Side-chain variants of a nanobody designed against a DUF2249 domain-containing protein

The target was a DUF2249 domain-containing protein from Tissierellia.

Target sequence: MSILQIDTCGYEINDINDVVLRTFDSLPVGEKMVLINDTDPSHVFNQLEEKRFGKFEWEYIEEGPDVWKVSLAKKYLNYI

Starting nanobody (numbered sequentially, not by an antibody scheme): QVQLQESGGGLVQAGGSLRLSCTTSGFIFGIYSISWFRQAPGEEREFVGRIRVASGDTRYADSVKGRFTISRDNAKNTFYLQMNSLKTEDTAVYYCAALLKIGGDGYWGQGTQVTVSS

Folding the sequences together gives this model.
């Protein structure tokens, strides 16, 4: 299993959203990425909730105050 | 068994109003958020708005801001989408969806059709 890490510290919010969404879309189902930022990346969560609802898992690994890390996984889509 | 059921859809003339209901059942451990989405034929499902259940905080898509309002009736485990000043562009199947916790699994209703005629 591979874990991609994306360090977004110091970048503009719009740039962070763009790069994370595109990276997430390119992830294989069941894989995860680690998002790293110097503030709470809650704006990324809001984008995913709106645009990729139910297709991801979001789990804080580290919650500041200087370093924030989030595990962002692309969910398996089992039958319903 | 967690279930969501939308109701209240139908045919309405442009400029009119309609209220959708989302009735929740089986959510023993509570609900983190309720969201409304819509999907027109041939289009991707579109975010409409959401409410954080504990705080009551709401957020809306720009296309519906000022016209649509989400509210709840905790006594009946029902959430509402009040849609005012409807436009033909609002024609879609409307879905409610729930999260039990931040970043967790999403649960979807089956949808209710809203048709806005000119």
């Amino acid at each position: 299993m591979s874990i991609l890490q994306i360090d977004t510290c110091g970048y503009e919010i719009n740039d962070i959203n763009d790069v994370v969404l595109r990276t997430f879309d390119s992830l294989p189902v069941g894989e995860k990425m680690v998002l790293i930022n110097d503030t709470d990346p809650s704006h990324v969560f809001n984008q995913l909730e709106e645009k990729r609802f139910g297709k991801f898992e979001w789990e804080y690994i580290e919650e500041g105050p200087d370093v924030w890390k989030v595990s962002l996984a692309k969910k398996y889509l089992n039958y319903i | 068994q967690v279930q969501l059921q939308e109701s209240g859809g139908g045919l309405v003339q442009a400029g009119g109003s309609l209220r959708l209901s989302c009735t929740t059942s089986g959510f023993i451990f509570g609900i983190y958020s309720i969201s409304w989405f819509r999907q027109a034929p041939g289009e991707e499902r579109e975010f409409v708005g959401r409410i954080r259940v504990a705080s009551g905080d709401t957020r809306y898509a720009d296309s519906v801001k000022g016209r649509f309002t989400i509210s709840r009736d905790n006594a009946k485990n029902t959430f509402y989408l009040q849609m005012n000043s409807l436009k033909t562009e609002d024609t879609a199947v409307y879905y409610c969806a729930a999260l039990l916790k931040i970043g967790g699994d999403g649960y979807w209703g089956q949808g209710t059709q809203v048709t806005v005629s000119s």

All structures and all changes in binding were computational predictions, and none was confirmed by measurement.

Ala98→Pro/Gly106→Arg made predicted binding weaker than that of the starting design. Both binder residues lay in CDR3, where Ala98 grazed target Phe53 and Gly106 grazed target Phe53 and Gly54. The variant could not be placed on the target with confidence. Proline restricts the backbone and arginine adds bulk and charge, so either swap could have disturbed the loop. The starting design remained the incumbent.

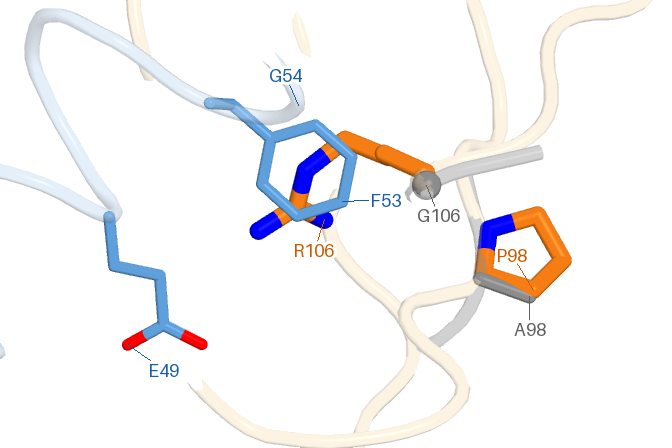
Ala98→Pro/Gly106→Arg laid onto the earlier pose near target Glu49, Phe53 and Gly54, with old side chains in gray, new ones in orange and target residues in blue. Dashes in these pictures mark polar contacts in a single prediction; some don't hold up in repeat predictions, and the text doesn't count them.

The Ala98→Pro swap alone reduced predicted affinity for the target. The alanine's light contact with target Phe53 gave way to a complex with no reliable geometry, so the proline was sufficient for a loss. Because the alanine contributed little direct contact, the likelier cause was a change in the backbone at the base of CDR3.

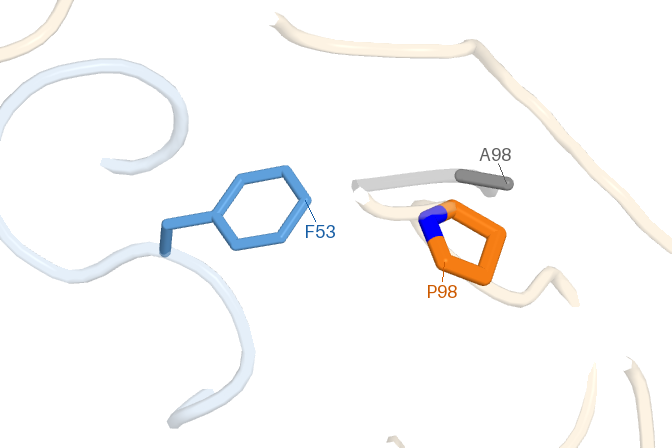
Ala98→Pro beside target Phe53.

Versus the incumbent, Arg52→His was predicted to bind worse. Arg52, in the binder's CDR2, had formed a salt bridge with Glu49 on a target helix, and the histidine variant had no well-defined binding mode. Histidine is shorter than arginine and mostly uncharged at neutral pH, so it probably could not replace that ion pair.

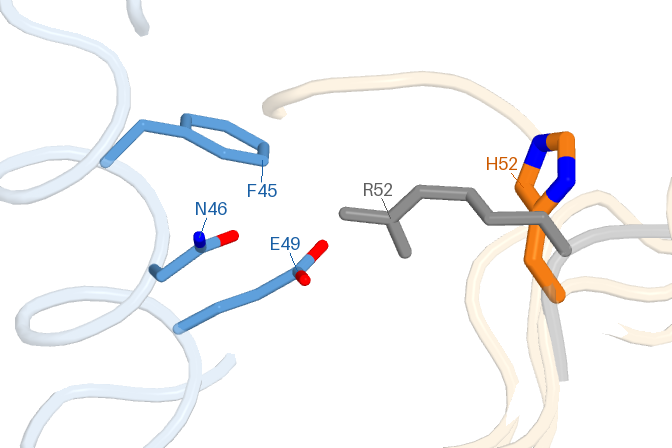
Arg52→His with target Phe45, Asn46 and Glu49.

Ala97→Ser/Asp105→Ala was a probable impairment of modelled binding. In CDR3, Ala97 had rested against target Phe53, while Asp105 had paired with target Lys75 and also sat near the like charge of target Glu57. The variant's position on the target was uncertain. A hydroxyl beside an aromatic ring and the removal of a salt bridge were both plausible costs, but their effects could not be separated.

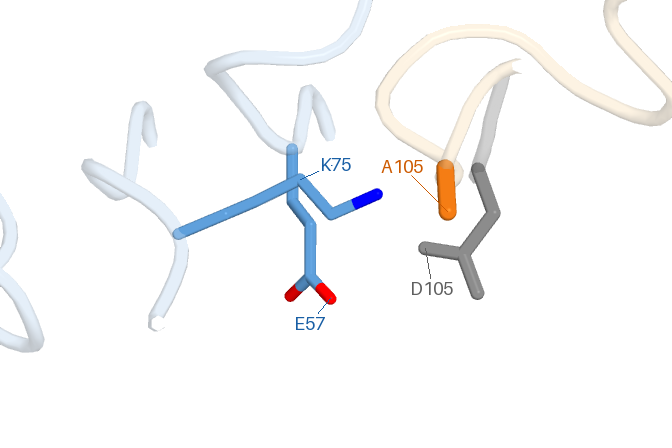
Asp105→Ala laid onto the earlier pose, with target Glu57 and Lys75.

Ser35→Trp made computed binding weaker. This CDR1 serine had made only marginal contact with target Glu49 and Phe53, and no dependable pose emerged with tryptophan in its place. The indole may have been too large for the space between the two proteins, since a sparse contact does not necessarily mean there is room to fill.

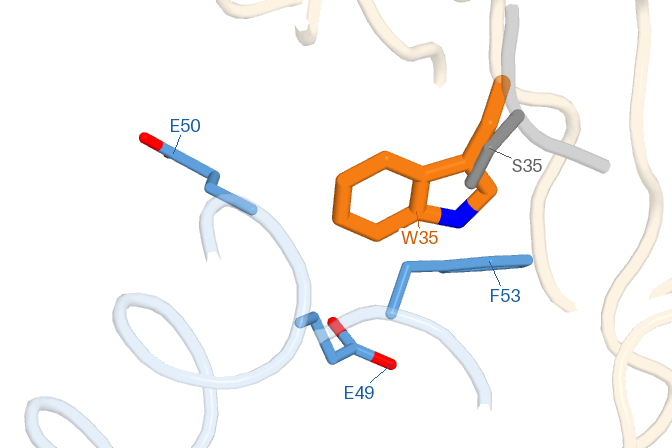
Ser35→Trp with target Glu49, Glu50 and Phe53.

The Ser33→Phe swap reduced expected affinity for the target. Ser33, also in CDR1, had lain just within reach of target Glu49, and the variant did not settle into a clear orientation. A phenyl ring there would probably have crowded a carboxylate that was paired with binder Arg50 and Arg52, while offering it no hydrogen bond.

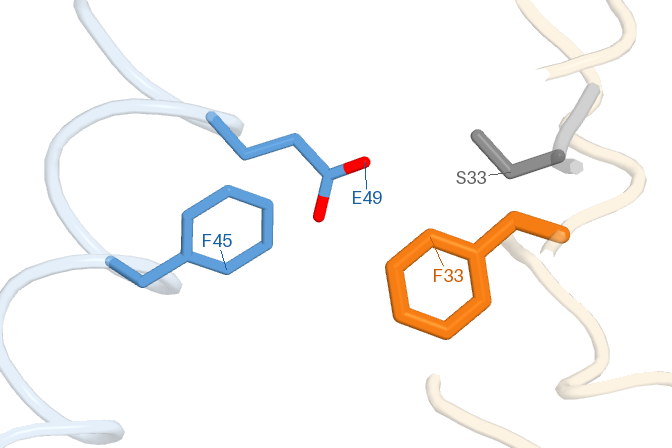
Ser33→Phe with target Phe45 and Glu49.

Versus the incumbent, Phe29→Ser/Ile102→Leu was predicted to bind better. Binder position 29, in CDR1, had no persistent contact with the target before or after. In CDR3, Ile102 had packed against target Phe45, whereas Leu102 also reached target Trp58 and Tyr60, and binder Asp105 no longer lay close to target Glu57. The differently branched leucine may have suited this aromatic patch, although an indirect effect of Ser29 could not be excluded. The variant became the incumbent.

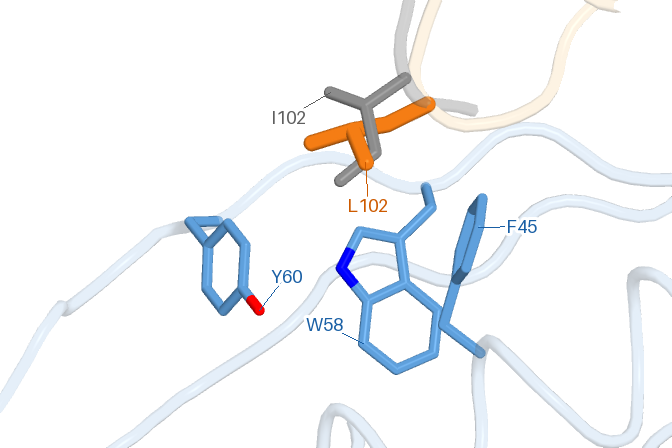
Ile102→Leu with target Phe45, Trp58 and Tyr60.

Leu102→Ile/Gly104→Asp was modelled as a probable impairment. Binder Leu102 had contacted target Phe45, Trp58 and Tyr60, and Gly104 had formed a main-chain hydrogen bond with the backbone of target Phe56. The new complex was too uncertain for contacts to be assigned. An aspartate near target Glu57 could have been repelled, but its effect was confounded with the return to isoleucine.

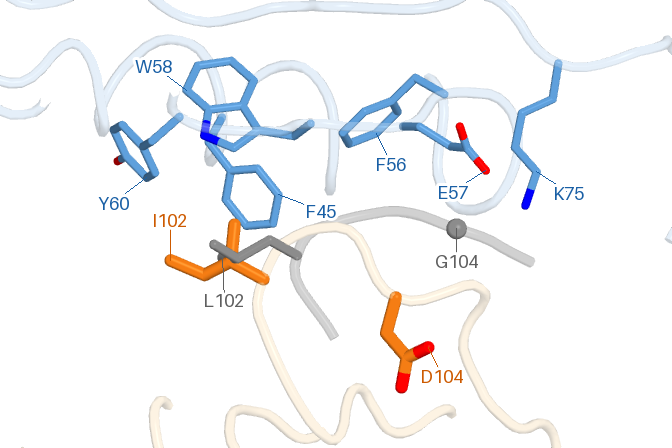
Leu102→Ile/Gly104→Asp with target Phe45, Phe56, Glu57, Trp58, Tyr60 and Lys75.

Arg50→Gln made predicted binding weaker. The salt bridge from this CDR2 position to target Glu49 became a hydrogen bond. Binder Arg59 picked up a salt bridge to Glu49, and binder Leu102 lost its contact with target Tyr60. A neutral amide was apparently a poorer partner for the acidic helix than a cation, even with another arginine compensating.

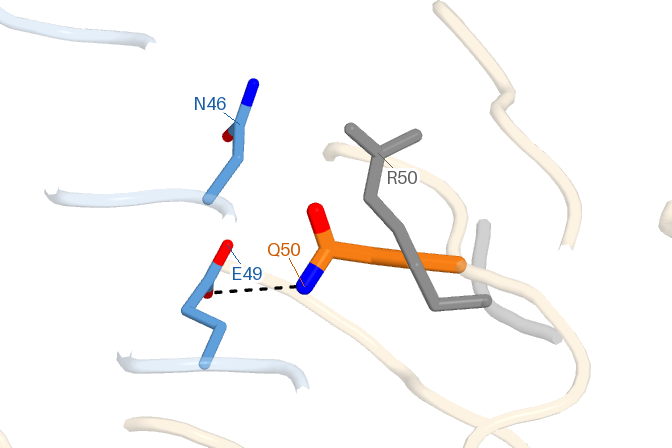
Arg50→Gln with target Asn46 and Glu49.

The Arg59→Trp swap greatly reduced predicted affinity for the target. Arg59, in CDR2, had formed a salt bridge with target Glu50, and the tryptophan variant could not be positioned reliably. The swap put a rigid, neutral ring in place of a flexible cation, and the size of the loss suggested that pairing with Glu50 helped to anchor the binder.

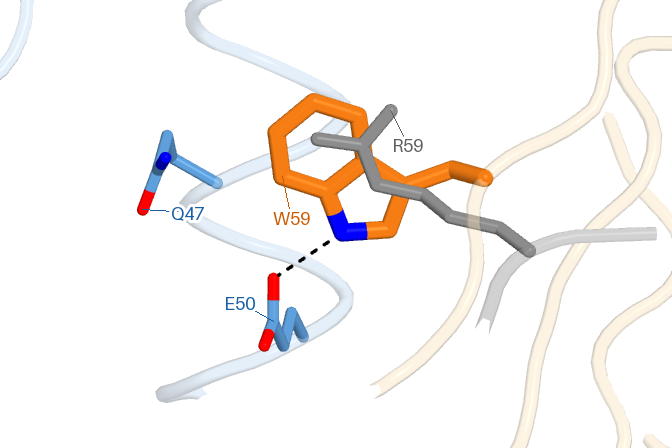
Arg59→Trp with target Gln47 and Glu50.

Versus the incumbent, Tyr32→Asp was expected to bind worse. Tyr32, in CDR1, had packed against target Phe45, whereas the aspartate made no lasting contact. Binder Leu102 also lost its packing with target Phe45 and Trp58. New contacts appeared between binder Phe37 and target Glu50, and between the backbone of binder Gly103 and target Lys75. One possible cost was the added negative charge in the neighborhood of target Glu49, although no direct repulsive contact was seen.

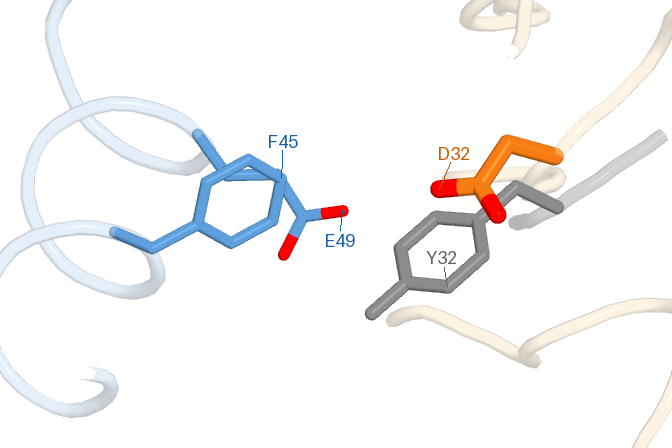
Tyr32→Asp with target Phe45 and Glu49.

Tyr32→Asn/Leu102→Ile was a probable improvement in computed binding. Binder Asn32 only brushed target Phe45, against which the tyrosine had packed, and Ile102 kept none of the leucine's steady contacts with the aromatic patch. The backbone of binder Gly103 gained a hydrogen bond to target Lys75, but that bond had also appeared with Tyr32→Asp, so the contacts did not explain the gain. The result did indicate that packing from positions 32 and 102 was dispensable in this combination. The variant became the incumbent, carrying Ser29 and Asn32 with the original Ile102 restored.

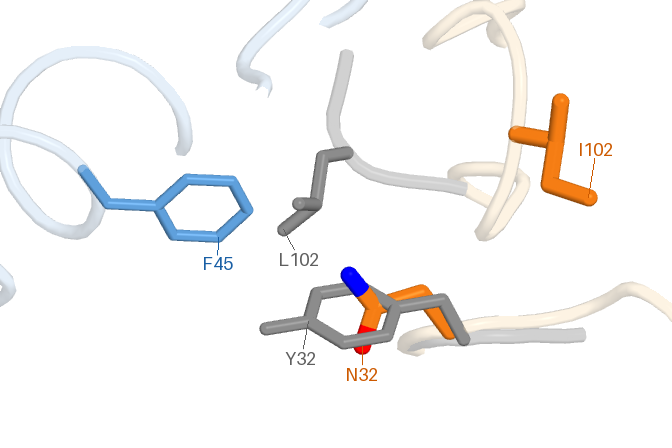
Tyr32→Asn/Leu102→Ile near target Phe45, with the old binder laid onto the new pose.

Arg52→Tyr made modelled binding much weaker. The swap removed the binder arginine's salt bridge with target Glu49 and left no trustworthy pose. Tyrosine is longer than histidine and can donate a hydrogen bond, but it carries no positive charge. The losses with both rings suggested that this position needed a long, cationic side chain.

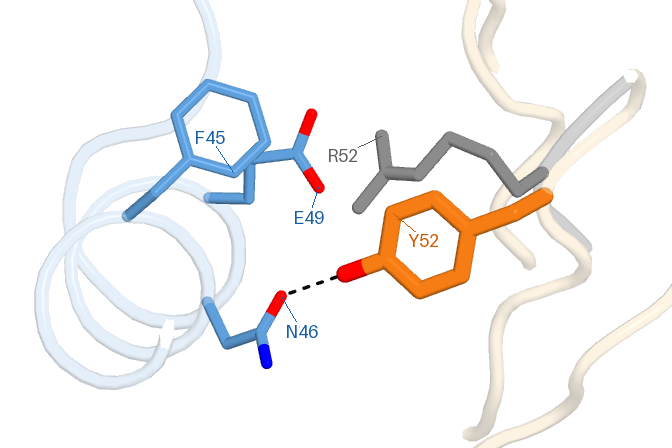
Arg52→Tyr with target Phe45, Asn46 and Glu49.

The Arg59→Leu/Gly104→Asp swaps sharply reduced predicted affinity for the target. Binder Arg59 had lain against target Asn46 and paired with Glu50, while Gly104 had made only glancing contact with target Gly54, Phe56 and Lys75. The variant's binding mode was unresolved. Removing a cation and adding an anion probably both worked against binding to an acidic surface, though neither swap was tested alone.

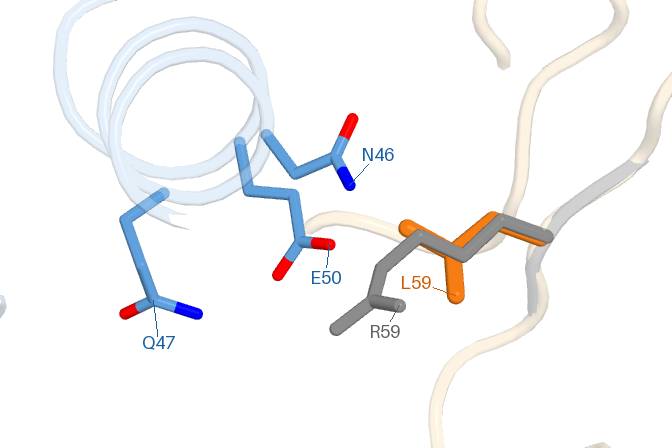
Arg59→Leu laid onto the earlier pose, with target Asn46, Gln47 and Glu50.

Versus the incumbent, Arg59→His/Gly103→Glu was predicted to bind far worse. Binder His59 scarcely reached target Glu50, and both the arginine's salt bridge and its packing with target Asn46 were gone. In CDR3, the backbone hydrogen bond from Gly103 to target Lys75 gave way to a glutamate close to target Glu57. The contacts thus pointed to lost attraction at one site and added repulsion at the other, without showing which mattered more.

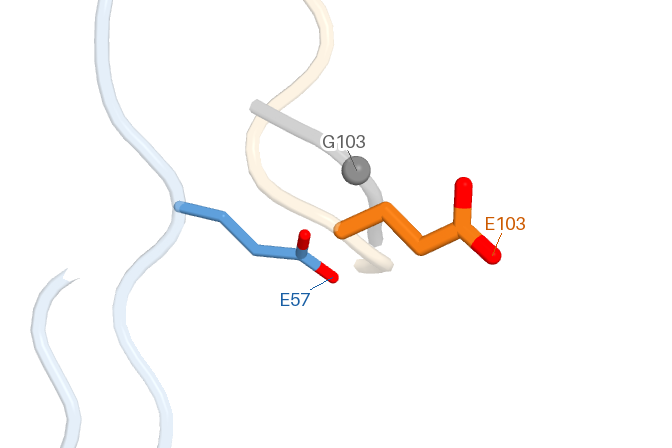
Gly103→Glu beside target Glu57.

Ser35→Phe was computed to be a probable impairment. Unlike the serine, which hardly met them, the phenylalanine packed against target Glu49 and Phe53. However, binder Ser33 lost its hydrogen bond to Glu49, and binder Arg50 lost both its packing with Glu49 and its hydrogen bond to target Asn46. The ring appeared to gain contact at the expense of the surrounding polar network, consistent with the crowding inferred for tryptophan at this position.

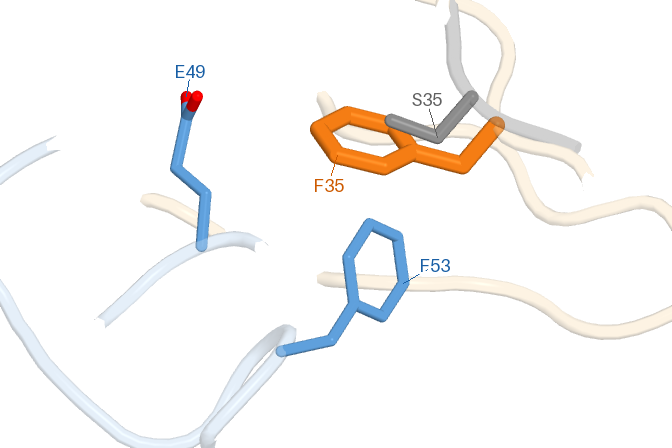
Ser35→Phe with target Glu49 and Phe53.

Gly104→Asn made predicted binding much stronger. Where the glycine had only skimmed target Gly54, Phe56 and Lys75, the asparagine packed against Phe56 and Glu57 on a target strand and hydrogen-bonded to the backbone of Trp58. Binder Arg50 also gained a salt bridge with target Glu50 while losing its hydrogen bond to target Asn46. A neutral amide can pair with exposed backbone groups on a strand without being repelled by a neighboring glutamate. That may explain the contrast with the similarly sized aspartate, although aspartate had been tried here only alongside other swaps. The variant became the incumbent.

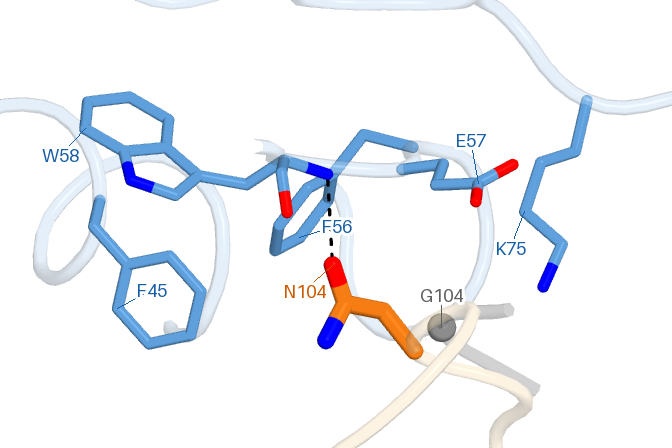
Gly104→Asn with target Phe45, Phe56, Glu57, Trp58 and Lys75.

The Asp105→Tyr swap reduced expected affinity for the target. Binder Asp105 had formed a salt bridge with target Lys75, whereas the tyrosine merely lay against the lysine. Binder Asn104 gained a backbone hydrogen bond to Lys75, which apparently did not make up for the lost ion pair. Together with the earlier variant containing Asp105→Ala, this suggested that a negative charge was useful where it faced a target cation.

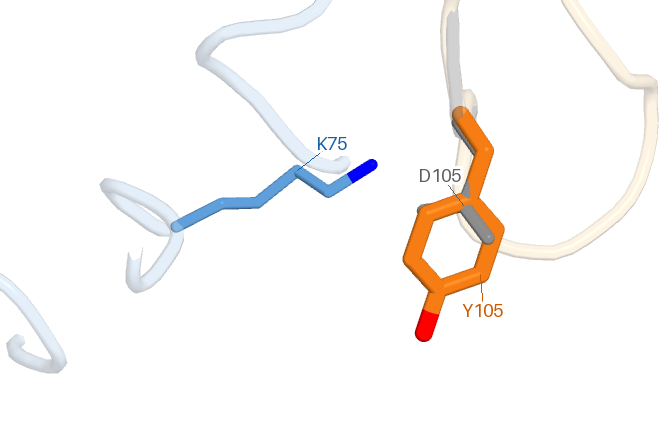
Asp105→Tyr beside target Lys75.

Versus the incumbent, Arg52→Tyr/Asn104→Tyr was modelled as binding far worse. Binder Arg52 had hydrogen-bonded to target Asn46 and paired with Glu49, and Asn104 had engaged the target strand from Phe56 to Trp58. No convincing arrangement was found for the variant. Arg52→Tyr had already caused a large predicted loss on its own, so the result said little about tyrosine at position 104.

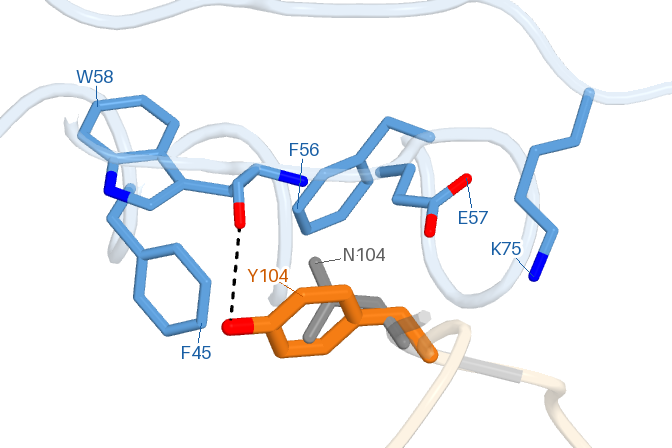
Asn104→Tyr with target Phe45, Phe56, Glu57, Trp58 and Lys75.

The best design overall was the incumbent carrying Phe29→Ser/Tyr32→Asn/Gly104→Asn. It was predicted to bind far better than the starting design, and its interface was modelled with confidence.

Final sequence: QVQLQESGGGLVQAGGSLRLSCTTSGFISGINSISWFRQAPGEEREFVGRIRVASGDTRYADSVKGRFTISRDNAKNTFYLQMNSLKTEDTAVYYCAALLKIGNDGYWGQGTQVTVSS

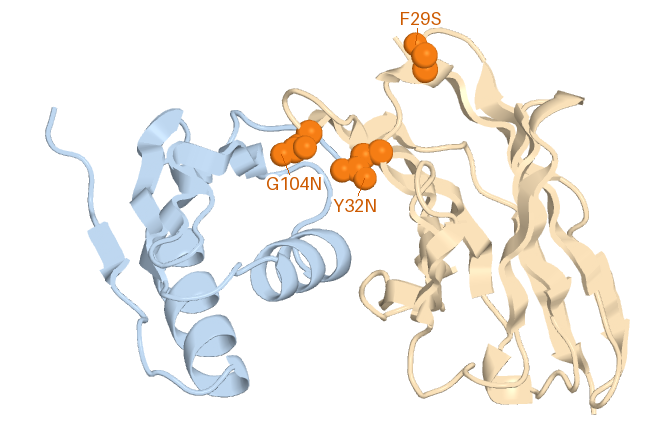
The whole final complex, with the target in pale blue, the binder in pale orange and the side chains that differ from the start as orange spheres.

Taken together, the predictions favored a binder that met the target's helical Glu49 and Glu50 with long, positively charged side chains. In the final design, binder Arg50 paired with both glutamates, Arg52 with Glu49 and Arg59 with Glu50, while Ser33 added a hydrogen bond to Glu49. Beside this polar network, target Phe53 was held by the nonpolar side chains of binder Phe37, Ala97, Leu99 and Trp108, with Leu99 also reaching target Phe45 and Glu49. The binder's framework supplied further packing, from Phe47 to target Glu50 and from Arg45 to target Ile80. In CDR3, the favored arrangement was a neutral amide at position 104 against the target strand, with the Gly103 backbone and an acidic Asp105 engaging target Lys75. Asn104 was the only single swap to give a predicted gain, and the individual contributions of Ser29 and Asn32 remained unresolved.

The predictions disfavored every variant that replaced binder Arg50, Arg52 or Arg59, as well as aromatic rings in place of the small serines at positions 33 and 35, proline at 98 and removal of the acid at 105. Variants with a new acid at position 32, 103 or 104 also fared worse, although only at 32 was that change isolated. Added packing was not in itself a guide to predicted affinity, and it was favored most clearly where the new side chain supplied a hydrogen bond and left the existing salt bridges intact.